A short, largely nonpolar helix beside an exposed loop poses two chemical problems for a binder: it must cover the helix with side chains of matching shape, and it must offer polar partners to the loop's backbone. The site studied here, on a YrhB domain-containing protein from Acetobacteraceae, was of this kind, with charged residues at one end. All structures and binding effects below came from computation rather than experiment.

Target sequence: MRRALLAAALAACAPLRAEEERMSGQSPRAPGPVRDRATAIAVAMEAVAAADPTTDWVPVEEATRERPFGWVVFYTTRAHRETGEPRFMKPGNGPVAVERAMGQVTMLPSAGNPDFVIGVFEAAWTERQRR

Starting minibinder, 71 residues: SPRMEAFIDMVKAALRKILRERDLSEKQKKKIRRRFRKLLKKLKKKLDEEVSQEEINEFMEEFGDIVYGNQ

From the binder's helix 1, M10, A13, A14 and K17 lay along the target helix between V120 and E127, and R20 formed a salt bridge with target E127. From helix 3, M60, F63 and Y68 gathered around target F116, while I56, N57 and E61 met the target loop from P109 to G112. Each step mutated the best design so far, called the reference.

## Step 1: I56W

In the I56W variant, predicted recognition of the target was poorer than in the reference. Binder I56 had rested against the ring of target P109, whereas the tryptophan variant could not be placed reliably. An indole was probably too bulky for this spot beside the loop, and isoleucine stayed.

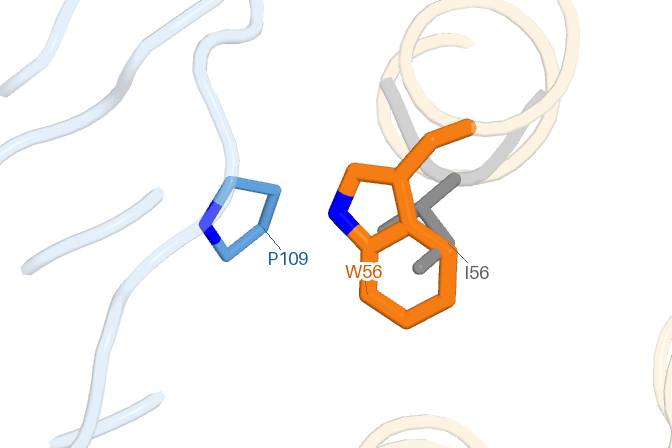
I56W near target P109, overlaid on the reference pose, with the old side chain gray, the new one orange and the target residue blue. The close-ups each come from a single predicted structure, whose polar contacts are dashed; the text follows the consensus of the predictions, so the two can differ.

## Step 2: A14E and R20K

For the A14E and R20K variant, computed affinity fell sharply. Binder A14 had sat against target V120, and R20 had paired with target E127, but no dependable binding mode remained. Lysine preserves the positive charge, so forcing a carboxylate against valine seemed the likelier cause, although the mutations were not separated. Both were discarded.

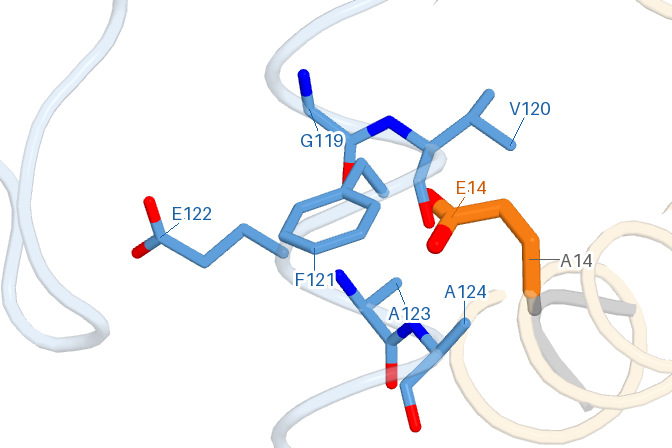
A14E overlaid on the reference pose, with target residues G119 through A124.

## Step 3: F7L and F63H

Modelled binding after F7L and F63H was far worse than that of the reference. Binder F7 had only grazed target P109, while F63 had covered target F116 and V120. The variant's position was uncertain. A smaller, polar imidazole may have suited that hydrophobic patch poorly, though F7L could have contributed. Neither was kept.

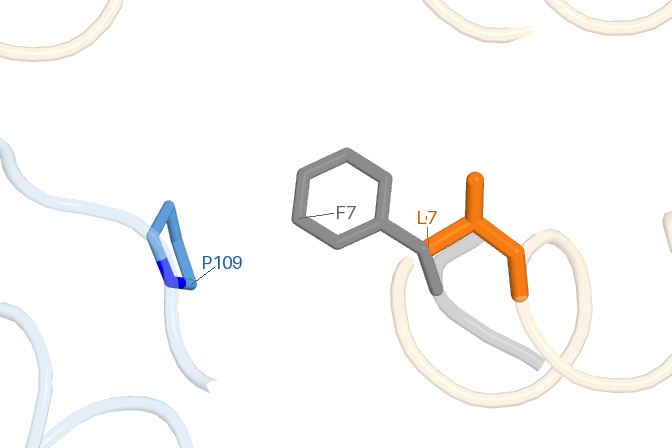
F7L overlaid on the reference pose, beside target P109.

## Step 4: M10A and V11N

Introducing M10A and V11N left predicted binding about steady. Binder M10 had lain against target F121 and A124, whereas alanine only brushed V120 and A124. Position 11 stayed at the fringe of target V120. The binder shifted, and its A13 lost target A124. The methionine thus appeared dispensable in this setting, but the reference was retained.

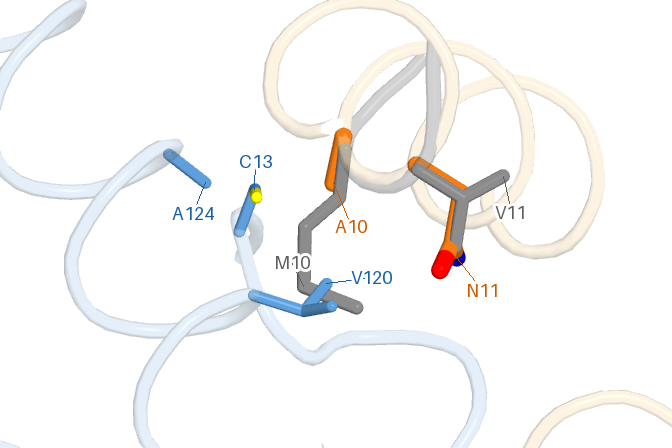
M10A and V11N near target C13, V120 and A124, with the old binder overlaid on the new pose.

## Step 5: K17H and F63Y

In the K17H and F63Y variant, predicted recognition was much poorer. Binder K17 had run alongside target A123 and T126, and F63 had faced target F116 and V120. The variant had no trustworthy pose and was dropped. As in step 3, added polarity at position 63 was a plausible cause, but histidine at 17 could not be excluded.

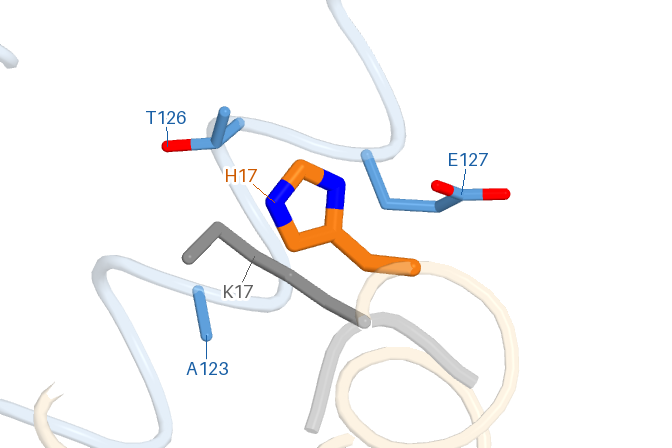
K17H with target A123, T126 and E127.

## Step 6: N57Q

For the N57Q variant, expected affinity fell relative to the reference. Binder N57 had hydrogen bonded to the backbone of target G92 and S110, and with glutamine the complex became poorly defined. Both residues carry an amide, so the extra methylene probably moved it out of register with its backbone partners. Asparagine was kept.

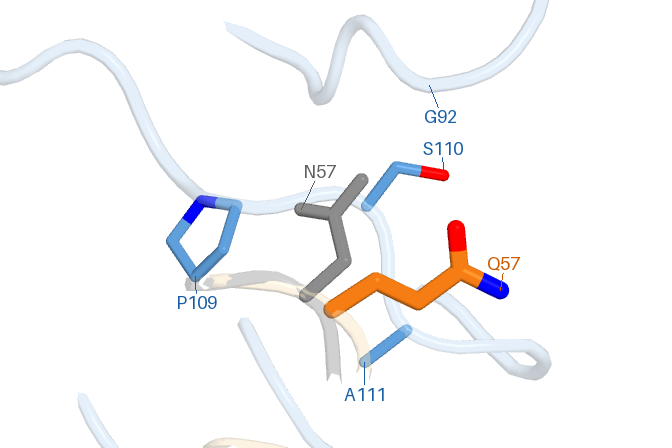
N57Q overlaid on the reference pose, with target G92, P109, S110 and A111.

## Step 7: M10W and G64L

Computed binding after M10W and G64L was far worse. Binder M10 had fitted against target F121 and A124, and G64 had scarcely reached target F116. Both mutations added bulk facing the target and may have crowded it, but without a reliable structure neither could be singled out. The pair was rejected.

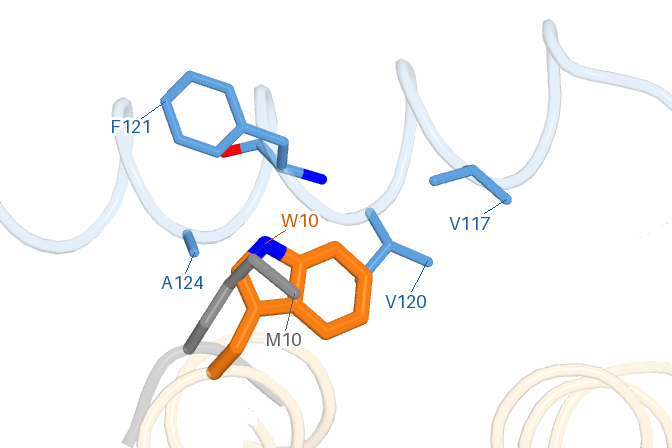
M10W overlaid on the reference pose, among target V117, V120, F121 and A124.

## Step 8: A14S and M60Y

Introducing A14S and M60Y gave much looser predicted binding. Binder A14 had met target V120, and M60 had spanned loop and helix by touching target P109, F116 and V120. No clear docking arrangement survived. Either a rigid ring in place of flexible methionine or a hydroxyl beside valine could have been responsible, and both mutations were set aside.

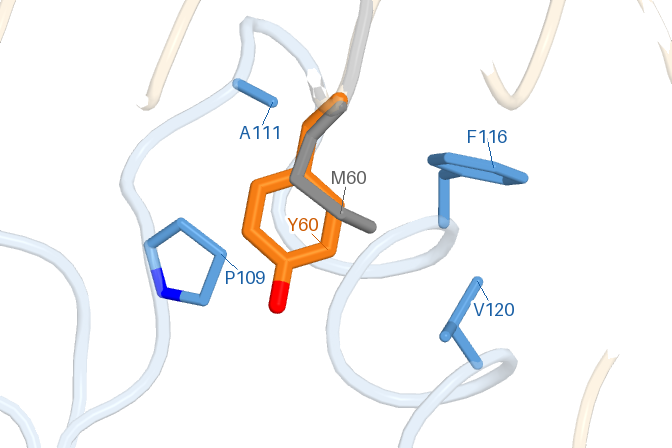
M60Y overlaid on the reference pose, with target P109, A111, F116 and V120.

## Step 9: R20N and Y68L

In the R20N and Y68L variant, modelled recognition roughly equalled that of the reference. Binder N20 gave up the salt bridge to target E127 but also escaped the like charge of target R130. L68 held target F116 more lightly than tyrosine had. As the binder shifted, its M10 gained target V120 and its V67 gained F116. Losses and gains may have cancelled, and the reference stood.

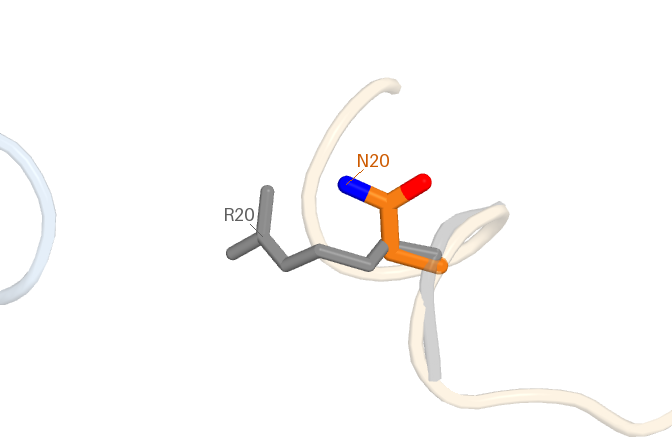
R20N, with the old binder overlaid on the new pose and no target residue near enough to draw.

## Step 10: G64H

For the G64H variant, predicted affinity rose. Glycine in helix 3 had offered target F116 almost nothing, whereas histidine lay against its ring. The pose adjusted, bringing binder M10 onto target V120 and M60 onto target A111. Fuller coverage of the phenylalanine probably helped, and replacing glycine may also have steadied the helix. This variant became the reference.

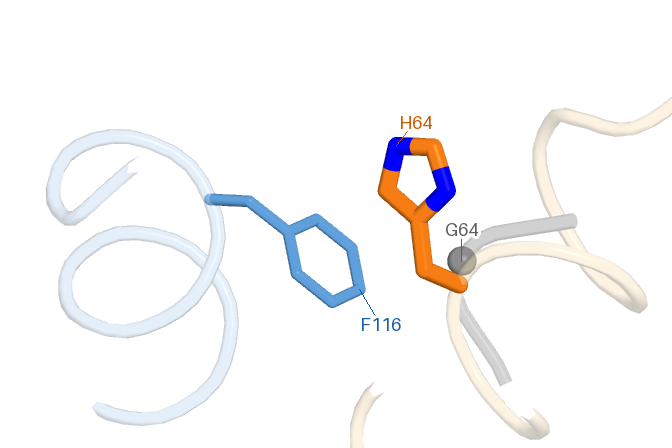
G64H beside target F116.

## Step 11: E61N

Computed binding after E61N was worse than that of the new reference. Binder E61 had leaned on target A111, while asparagine instead hydrogen bonded to the backbone of target G112. The binder moved, so that its F7 met target L10, M60 met V117 and H64 bonded to N113. In exchange, binder N57 lost its bond to target G92, A13 lost E127 and M60 lost A111. The new contacts apparently did not repay the losses, and E61 stayed.

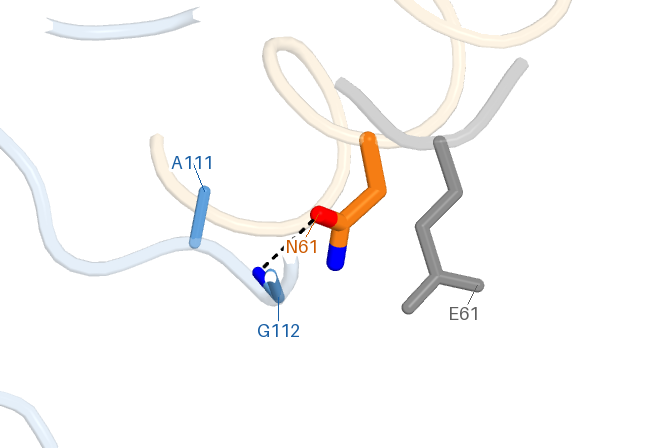
E61N with target A111 and G112.

## Step 12: E61L and F63W

Introducing E61L and F63W loosened predicted binding greatly. Binder E61 had contacted target A111, and F63 had contacted F116 and V120, but the variant could not be positioned with confidence and was dropped. Histidine, tyrosine and tryptophan at 63 had now all accompanied large losses. This suggested a close fit for phenylalanine, although each had come with a second mutation.

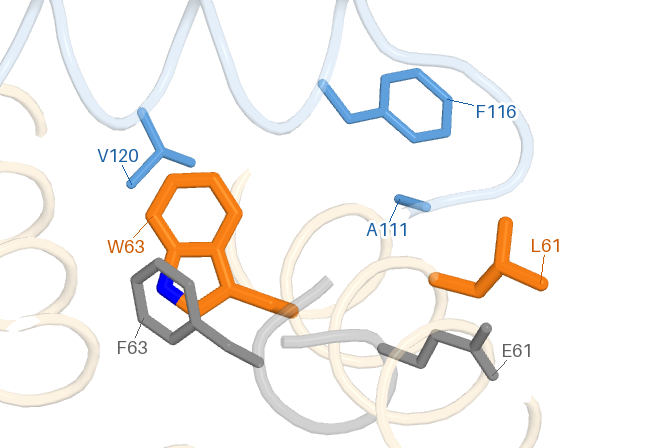
F63W and E61L with target A111, F116 and V120.

## Step 13: K17M

In the K17M variant, expected recognition was far poorer. Methionine kept lysine's contacts with target A123 and T126 and added E127, while the pose shifted and binder M60 lost target A111. Removing a polar group near the target's charged end may have been costly, but the contacts did not explain so large a loss. The mutation was rejected.

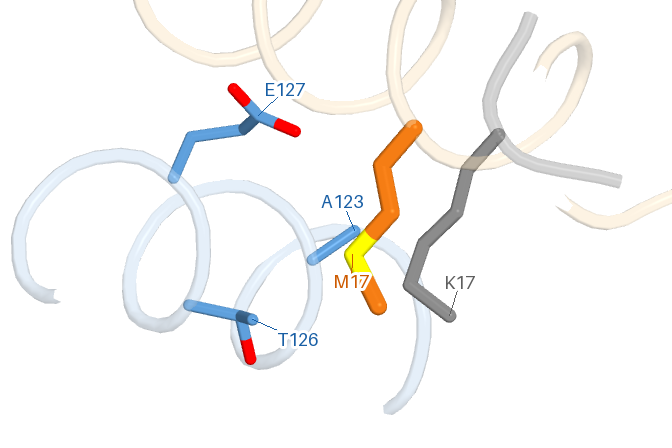
K17M with target A123, T126 and E127.

## Step 14: A13Y and I56V

For the A13Y and I56V variant, modelled affinity fell steeply. Binder A13 had touched target A124 and E127, but tyrosine kept only E127. V56 still reached target P109, while binder M60 slipped off target A111. The large ring may have pushed the helices out of alignment, although the shorter valine could have shared the blame. Neither was carried forward.

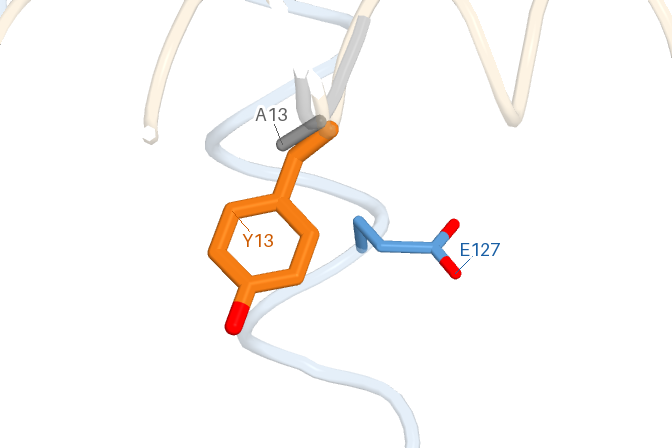
A13Y beside target E127, with the old binder overlaid on the new pose.

## Step 15: M60Y

Predicted binding after M60Y alone was far worse than that of the reference. Binder M60 had nestled among target P109, A111, F116 and V120, and tyrosine left no credible pose. This mutation was therefore damaging even without A14S, its partner in step 8. The space between loop and helix seemed to need a flexible, nonpolar chain, and methionine remained.

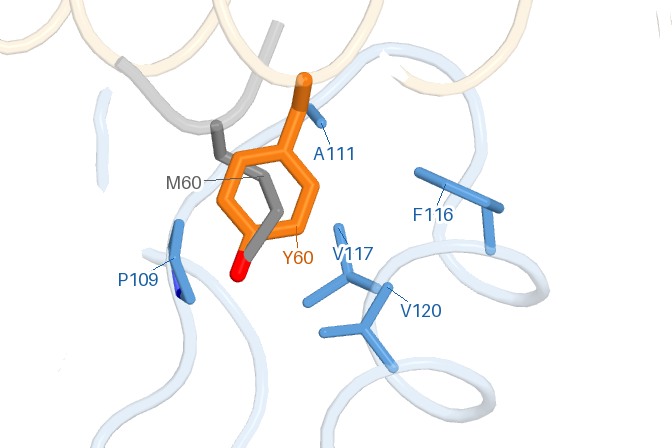
M60Y among target P109, A111, F116, V117 and V120.

## Step 16: K44E and Y68M

Introducing K44E and Y68M gave tighter computed binding. Binder position 44, on helix 2, made no lasting target contact before or after, and M68 lay against target F116 as tyrosine had. The contacts thus offered no explanation. Methionine may have fitted the ring better, or the charge reversal may have acted indirectly. Both mutations entered the reference.

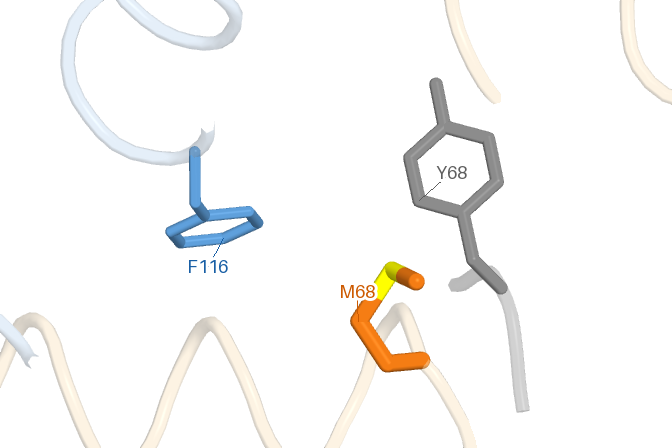
Y68M beside target F116.

## Step 17: Q53K

In the Q53K variant, predicted recognition was about equal to that of the reference. Binder Q53, on helix 3, had skimmed target G92 and P109, and lysine hydrogen bonded to target N93 in a shifted pose. A bond at the rim competes with water, which may explain why it brought no clear benefit. Q53 was retained.

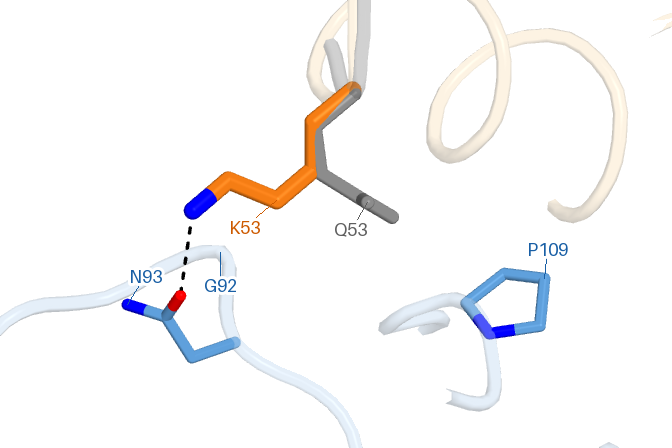
Q53K with target G92, N93 and P109.

## Step 18: K17T

For the K17T variant, computed affinity rose. Threonine preserved the contacts with target A123 and T126 and added a hydrogen bond to the A123 backbone. Binder A14 gained target A123 and A124, and R16 reached E127, although M10 lost A124. A short polar side chain probably let helix 1 settle closer, with a bond that methionine could not have donated in step 13. The variant became the reference.

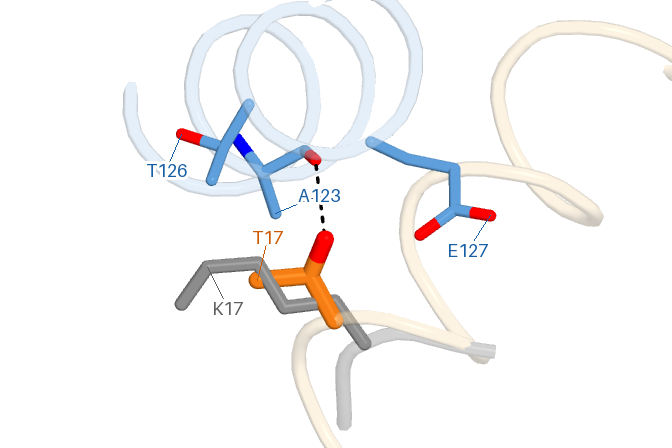
K17T with target A123, T126 and E127.

## Step 19: M10L and T17K

Modelled binding after M10L and T17K was worse. At binder position 10, leucine kept target V120 and F121 but lacked methionine's contact with P109. Lysine touched target A123, T126 and E127 without the backbone hydrogen bond. In the shifted pose, binder A14 lost target A123, and R16 approached the like charge of target R131. Undoing step 18 could account for the decline, leaving leucine's effect unresolved. Neither mutation was kept.

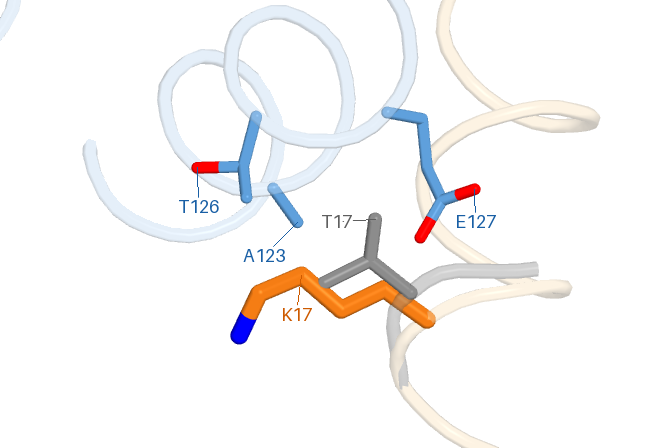
T17K with target A123, T126 and E127.

## The resulting design

The best design was the reference from step 18, carrying K17T, K44E, G64H and Y68M. It was predicted to bind far better than the starting design, and its interface was modelled with confidence.

Final sequence: SPRMEAFIDMVKAALRTILRERDLSEKQKKKIRRRFRKLLKKLEKKLDEEVSQEEINEFMEEFHDIVMGNQ

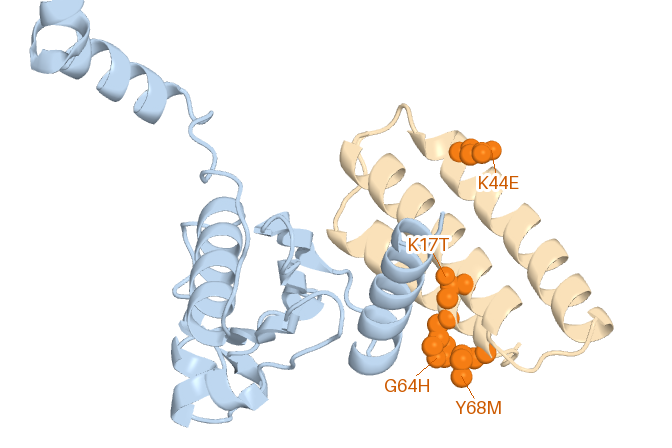
The whole final complex, with the target pale blue, the binder pale orange and side chains that differ from the start as orange spheres.

The predictions favored a binder that enclosed target F116 and V120. On binder helix 3, this meant flexible methionine at 60, histidine in place of glycine at 64 and probably phenylalanine at 63. Methionine at 68 completed the cover, though its benefit was never separated from that of K44E. Along the target loop, the predictions favored isoleucine at 56 against P109, asparagine at 57 for bonds to the G92 and S110 backbone, and glutamate at 61 beside A111. On helix 1, they favored short, hydrogen-bonding threonine at 17 and, on the evidence of paired mutations, alanine at 13 and 14. Binder positions 10, 11, 20 and 53 each tolerated at least one substitution.

The changes to avoid, by these predictions, were bulky rings at binder positions 56 and 60, a longer amide at 57, asparagine at 61 and methionine at 17. Less certainly, they included polar or larger rings at 63 and larger side chains at 13 and 14, where the binder and target helices ran close together.